User: The target is the addiction module toxin RelE: MIYELAFDHRALKEWQKLGHTVREQFKKKLSERLINPRVPAAKLHGHTDRYKIKLRASGYRLVYQVIDEKVVLLVISVGKREGSDVYHMADTR

The starting nanobody, numbered sequentially rather than by an antibody scheme, is: QVQLVESGGGLVQPGGSLRLSCAASGRLLYSNIINWVRQPPGKGLEWVSGIYNYDGSTTYADSVEGRFTIIRDNDKKMVYLQMTSLKTEDTAVYYCARTDILKEELTYEGQGTQVTVSS

This is the structural model for those sequences.
Amino acid sequence: MIYELAFDHRALKEWQKLGHTVREQFKKKLSERLINPRVPAAKLHGHTDRYKIKLRASGYRLVYQVIDEKVVLLVISVGKREGSDVYHMADTR
Amino acid sequence: QVQLVESGGGLVQPGGSLRLSCAASGRLLYSNIINWVRQPPGKGLEWVSGIYNYDGSTTYADSVEGRFTIIRDNDKKMVYLQMTSLKTEDTAVYYCARTDILKEELTYEGQGTQVTVSS
């Protein structure tokens, strides 16, 4: 089963501000996660079915949620790691 | 394949109202946006409004905000553009068009529907 990708509307604004190279790197990782969305090492504590993707070279992070009822991988937040800003934004969503 | 067909255009006076319809056939992806675009006489395409398929959130061009409302009816597979306080500069052929968040290419397939705002 392949999940569809969707964005929280706030995450969409963050995504649009990314540079082209960063977006392409995330697209590649997201395409893998759409096939196998639950990656134990990437699971976030304190939320059901939320996971992270890291771009180690650039320091960018993306948080997504798996929504089985809609067969959707929903991007919750994306941004540079600065303390815990991207995770803090995700927590309010 | 998704096909979008517009209807509901006509002749109205300034200050009048008109509702355009966009009939969708086929399945829209959650990442799709349904847009209204228009082409005024002798000019290029101008984006008017969009509605995001995933959550129904809406956006508007500055020139129409507060006067136009984009509305979705999922049961009827319809998207509408409710236009009020029409001005002569709203005269155009209006098209319903699909984009995808990830690709950002605009595609439209219909013939459009003519809106003429004139005394």

Model: All structures and binding effects discussed here are computed predictions, not experimental findings.

User: The binder's Tyr30 rests against target Glu4 and Val72, with a backbone hydrogen bond to Glu4. What's the effect of mutating tyrosine 30 to glycine?

Model: Negative, and strongly so in the prediction. No reliable bound arrangement emerges, probably because glycine removes the packing ring and loosens the backbone. The starting design remains the incumbent.

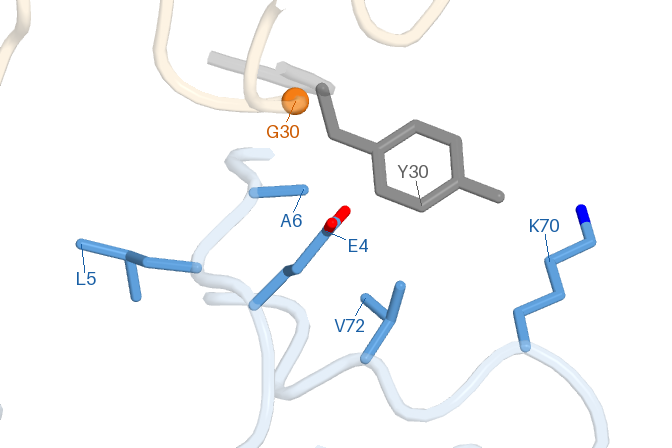
Tyrosine 30 to glycine, with the old side chain gray, the new residue orange, and target residues including Glu4 and Val72 blue. Throughout, dashed lines are the polar contacts of just the one model drawn; the text goes by what most predictions agree on, which may be fewer bonds.

User: The binder's Tyr52 hydrogen-bonds to the backbone of target Phe7. Does the tyrosine 52 to phenylalanine variant bind more tightly than the incumbent?

Model: No; predicted binding is weaker, and the binder's placement becomes uncertain. The lost hydroxyl may help seat an aromatic ring here.

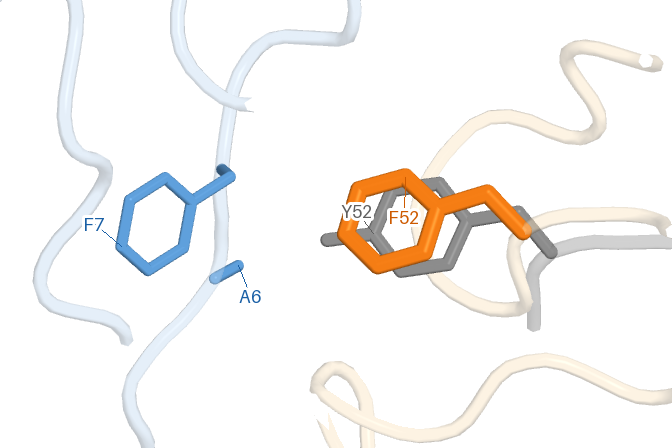
Tyrosine 52 to phenylalanine, beside target Ala6 and Phe7.

User: The binder's Gly56 has no consistent target contact. Tell me plainly whether glycine 56 to serine helps or harms.

Model: Neither, really, as modelled. Serine doesn't engage the target either, and the mutation is not kept.

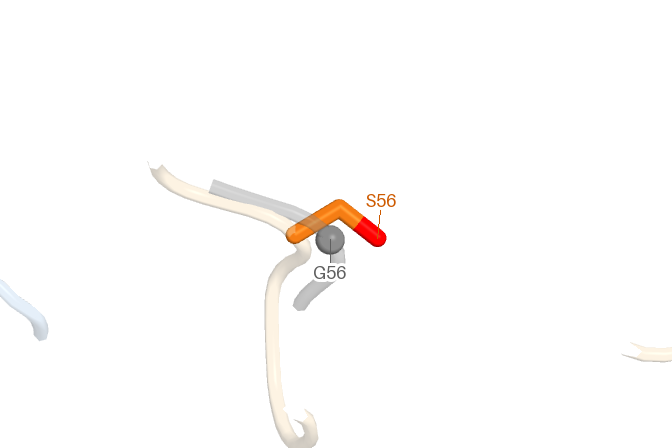
Glycine 56 to serine, with no target residue near enough to draw.

User: The binder's Tyr54 lies against target Ala6, Val72 and Leu74. Does tyrosine 54 to leucine enhance binding?

Model: No, it sharply reduces predicted binding. There is no convincing docked structure, which suggests leucine cannot cover this hydrophobic patch as a broad ring does.

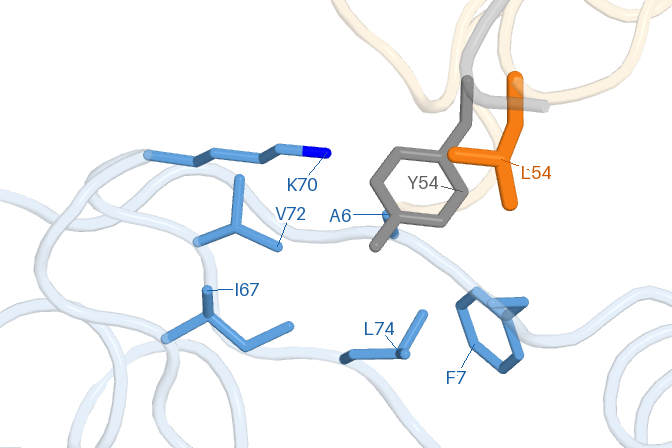
Tyrosine 54 to leucine, with target Ala6, Val72 and Leu74.

User: Back at the binder's Tyr52, which bonds to the target's Phe7 backbone, what's the effect of tyrosine 52 to aspartate?

Model: Strongly negative, by prediction, with no dependable placement on the target. A short, charged side chain is probably costly to bury beside this largely nonpolar surface.

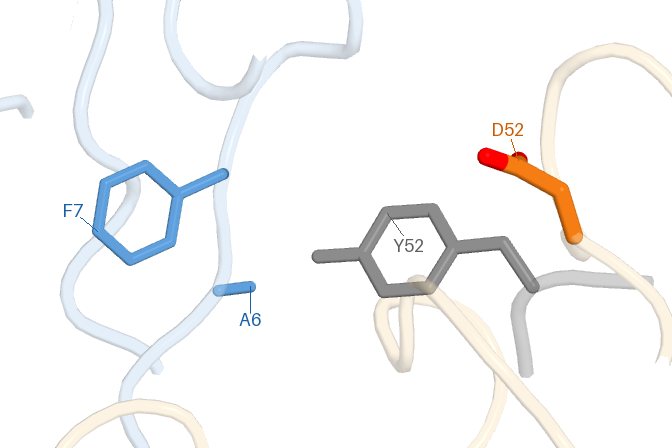
Tyrosine 52 to aspartate, near target Ala6 and Phe7.

User: Tyrosine 54 to tryptophan changes the ring facing target Ala6, Val72 and Leu74. Does this variant bind more tightly than the incumbent?

Model: Yes, it is predicted to bind more tightly, and it becomes the incumbent. Trp54 keeps those contacts and also reaches target Ile67 and Lys70. The larger indole likely buries more of the nonpolar face of the target's strands.

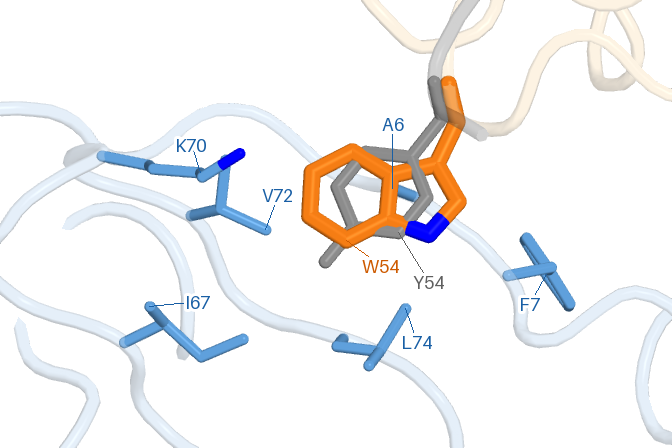
Tyrosine 54 to tryptophan, among target Ala6, Ile67, Lys70, Val72 and Leu74.

User: With Trp54 in place, the binder's Tyr30 still touches target Glu4 and Val72. Does tyrosine 30 to glycine help or harm now?

Model: It severely harms modelled binding. Again no clear binding position emerges, so Trp54 apparently cannot make up for the missing ring.

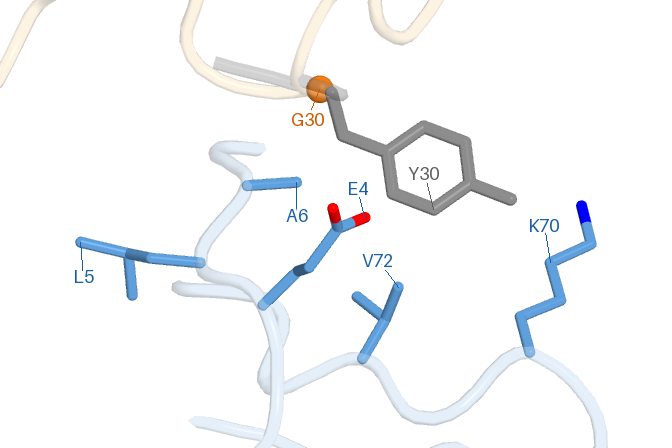
Tyrosine 30 to glycine, beside target Glu4 and Val72.

User: In the incumbent, Leu102 nestles against target Leu5, Phe7, Trp15 and Lys27, with a backbone hydrogen bond to Lys27. Does leucine 102 to isoleucine enhance binding?

Model: No, predicted binding is essentially unaltered, so leucine stays. Isoleucine loses Trp15 but keeps the rest, suggesting that this particular contact adds little.

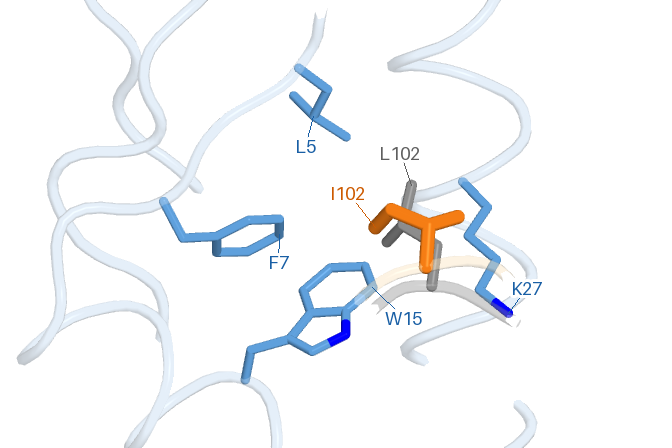
Leucine 102 to isoleucine, among target Leu5, Phe7, Trp15 and Lys27.

User: What's the effect of tyrosine 30 to arginine, replacing the ring that meets target Glu4 and Val72?

Model: Negative, in the prediction. Arg30 keeps tyrosine's contacts, adding a salt bridge to target Glu4 and a hydrogen bond to the target's Lys70 backbone. Elsewhere, target Trp15 touches binder Ile101 instead of Leu102, and binder Glu104 nears the like-charged target Glu24. Perhaps the new polar bonds don't repay the cost of pulling arginine out of water.

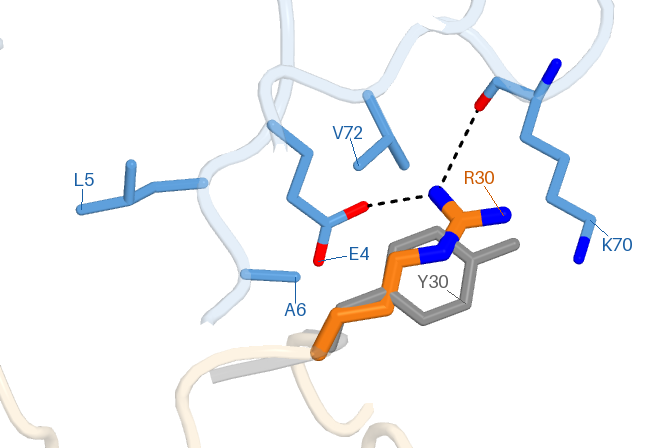
Tyrosine 30 to arginine, with target Glu4, Lys70 and Val72.

User: The binder's Ile101 sits against target Phe7 and Leu12. Does the isoleucine 101 to valine variant bind more tightly than the incumbent?

Model: Yes, computed binding is tighter, and Val101 joins Trp54 in the incumbent. Valine touches the same residues, so the contacts don't explain the gain. The smaller side chain may simply fit with less strain.

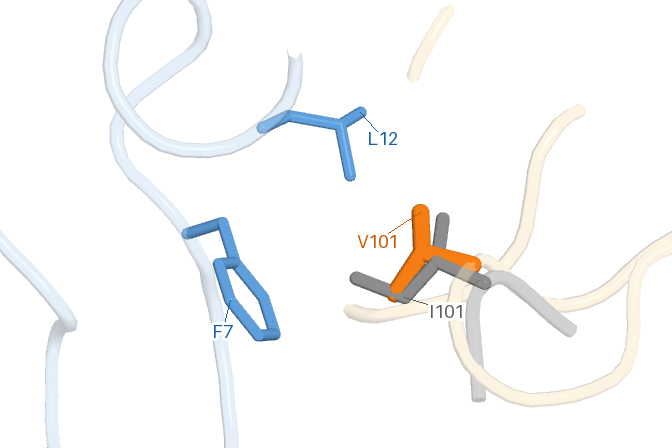
Isoleucine 101 to valine, beside target Phe7 and Leu12.

User: The binder's Trp54 spans target Ala6, Ile67, Lys70, Val72 and Leu74. Tell me plainly whether tryptophan 54 to phenylalanine helps or harms.

Model: It harms predicted binding. Phe54 no longer reaches Ile67 or Lys70. The binder's Tyr52 also loses its contact with target Leu12, and its Asp55 and Ser57 lose theirs with target His9. The bigger ring may both cover the patch and steady the surrounding loop.

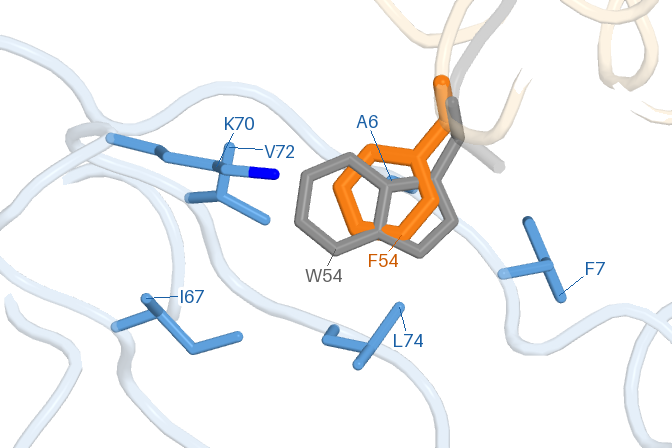
Tryptophan 54 to phenylalanine, with target Ala6, Ile67, Lys70, Val72 and Leu74.

User: The binder's Glu104 makes no lasting contact with the target. Does glutamate 104 to aspartate enhance binding?

Model: No, expected binding is about the same, and glutamate stays. Aspartate carries the same charge and likewise finds no stable partner.

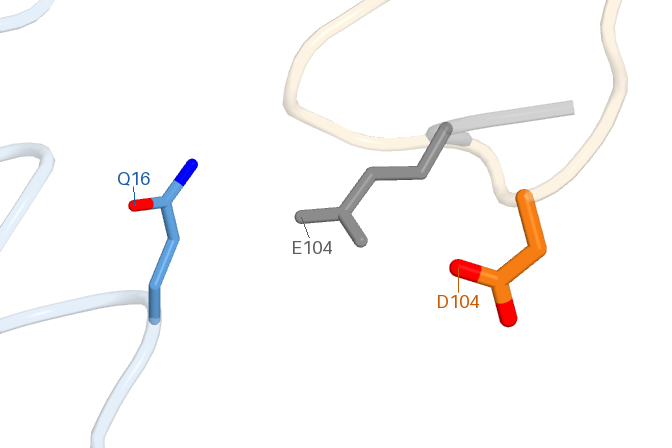
Glutamate 104 to aspartate, near target Gln16.

User: The binder's Leu29 only grazes target Glu4. What's the effect of leucine 29 to lysine?

Model: Neutral, as modelled, so the incumbent stands. Lysine also just brushes Glu4, probably too peripherally to matter. A salt bridge appears between binder Glu104 and target Arg23, without evident benefit.

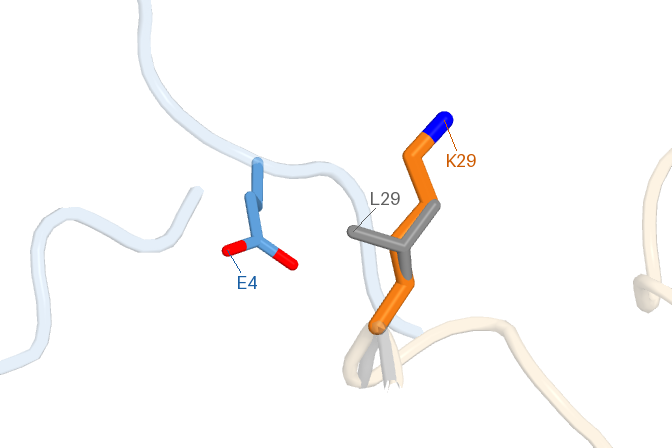
Leucine 29 to lysine, beside target Glu4.

User: Tryptophan 54 to arginine replaces the ring covering the target's patch around Ala6, Val72 and Leu74. Does this variant bind more tightly than the incumbent?

Model: No; predicted binding is far weaker, and no trustworthy complex emerges. Arginine has length, but its charge and flexibility probably suit this hydrophobic surface poorly.

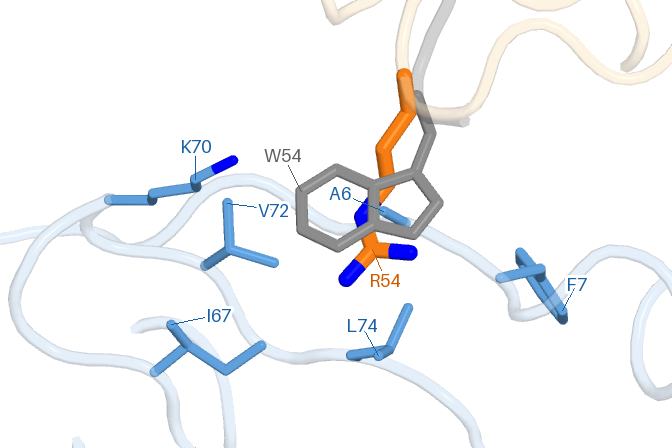
Tryptophan 54 to arginine, overlaid on the incumbent's pose, with target Ala6, Ile67, Lys70, Val72 and Leu74.

User: The binder's Asp55 hydrogen-bonds to target His9. Does aspartate 55 to leucine help or harm?

Model: It harms computed binding greatly. Leucine leans on His9 without the hydrogen bond, and binder Ser57 loses its contact with that histidine. A branched hydrophobic group may disturb how the loop sits, though the contacts alone don't explain so large a drop.

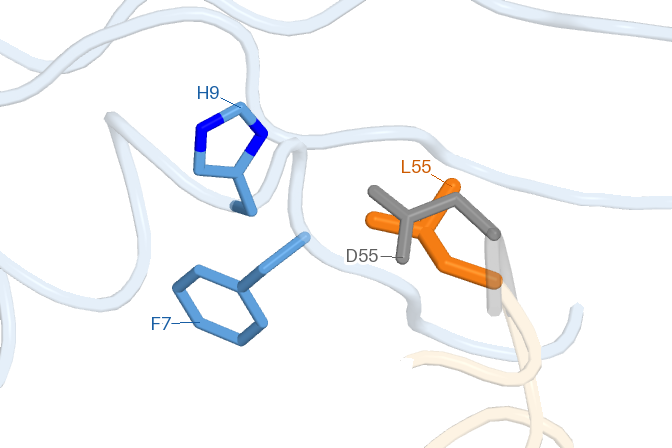
Aspartate 55 to leucine, near target Phe7 and His9.

User: In the incumbent carrying Val101, Tyr30 still meets target Glu4 and Val72. Does tyrosine 30 to arginine enhance binding here?

Model: No, it again reduces predicted binding. Arginine keeps those contacts and adds the same bonds to target Glu4 and Lys70, this time with no changes elsewhere. That points to the exchange of ring for charge as the likely cause.

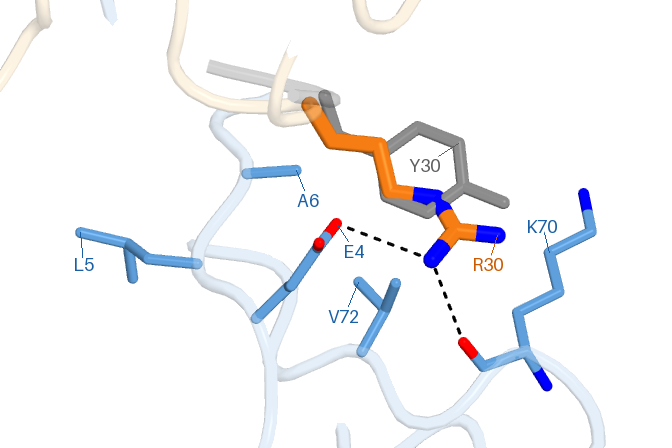
Tyrosine 30 to arginine, beside target Glu4, Lys70 and Val72.

User: What's the effect of aspartate 55 to lysine, at the binder position that hydrogen-bonds to target His9?

Model: Neutral, by prediction, and aspartate stays. Lysine makes no persistent target contact, while binder Glu104 gains a salt bridge to target Arg23. The His9 bond therefore seems dispensable. Lysine may turn toward water, whereas leucine presses on the histidine.

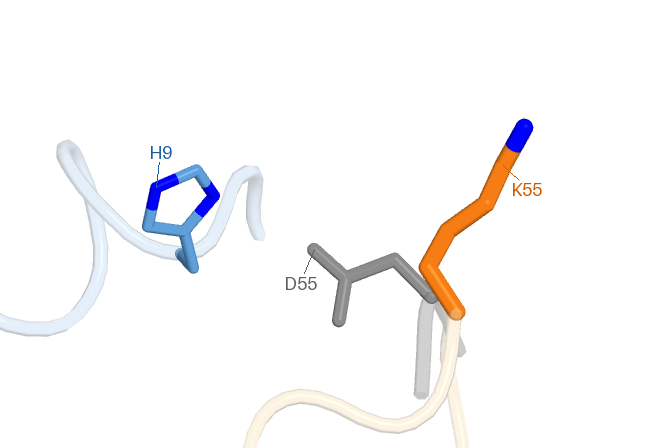
Aspartate 55 to lysine, near target His9.

User: The binder's Tyr52 now touches target Phe7 and Leu12, and still bonds to the Phe7 backbone. Does the tyrosine 52 to leucine variant bind more tightly than the incumbent?

Model: Yes, it is modelled to bind more tightly and becomes the incumbent. Leu52 gives up Phe7 and settles against target His9 and Leu12. Binder Tyr30 now reaches target Ala6, and binder Asp55 gains a hydrogen bond to the His9 backbone, despite approaching the like-charged target Asp8. Compact, nonpolar leucine may allow a closer fit that neither phenylalanine nor aspartate offers, although those mutations belong to an earlier background.

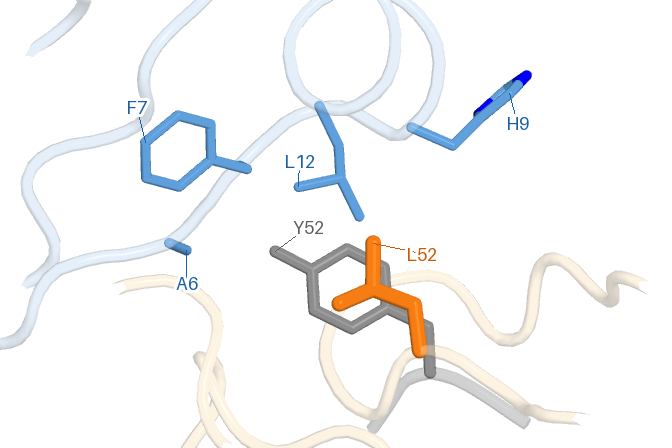
Tyrosine 52 to leucine, among target Ala6, Phe7, His9 and Leu12.

User: Which design is best overall?

Model: The one combining tyrosine 54 to tryptophan, isoleucine 101 to valine and tyrosine 52 to leucine. It is predicted to bind far better than the starting nanobody, with a confidently modelled interface.

Its sequence is: QVQLVESGGGLVQPGGSLRLSCAASGRLLYSNIINWVRQPPGKGLEWVSGILNWDGSTTYADSVEGRFTIIRDNDKKMVYLQMTSLKTEDTAVYYCARTDVLKEELTYEGQGTQVTVSS

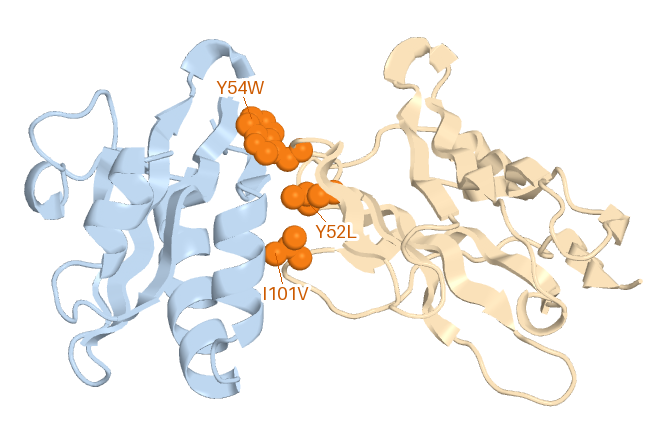
The whole final complex, with the target pale blue, the binder pale orange and side chains that differ from the start as orange spheres.

User: What does this target want from a binder?

Model: The predictions favor well-fitted hydrophobic side chains. Over the target's strands, they prefer aromatics: Trp54 across Ala6, Ile67, Val72 and Leu74, and Tyr30 against Glu4, Ala6 and Val72. Around target Leu12 they prefer smaller aliphatic residues, Leu52 and Val101. Binder position 102 accepts leucine or isoleucine against target Leu5, Phe7 and Lys27.

Among polar positions, binder Arg27 forms a salt bridge with target Glu4, though no variant tests it, and position 55 tolerates aspartate or lysine near target His9. The mutations at binder positions 29, 56 and 104 make little difference.

The predictions argue against glycine or arginine at 30, phenylalanine or aspartate at 52, a smaller or charged residue at 54, and leucine at 55. Overall, they favor matching the shape of the nonpolar surface over simply adding hydrogen bonds or salt bridges.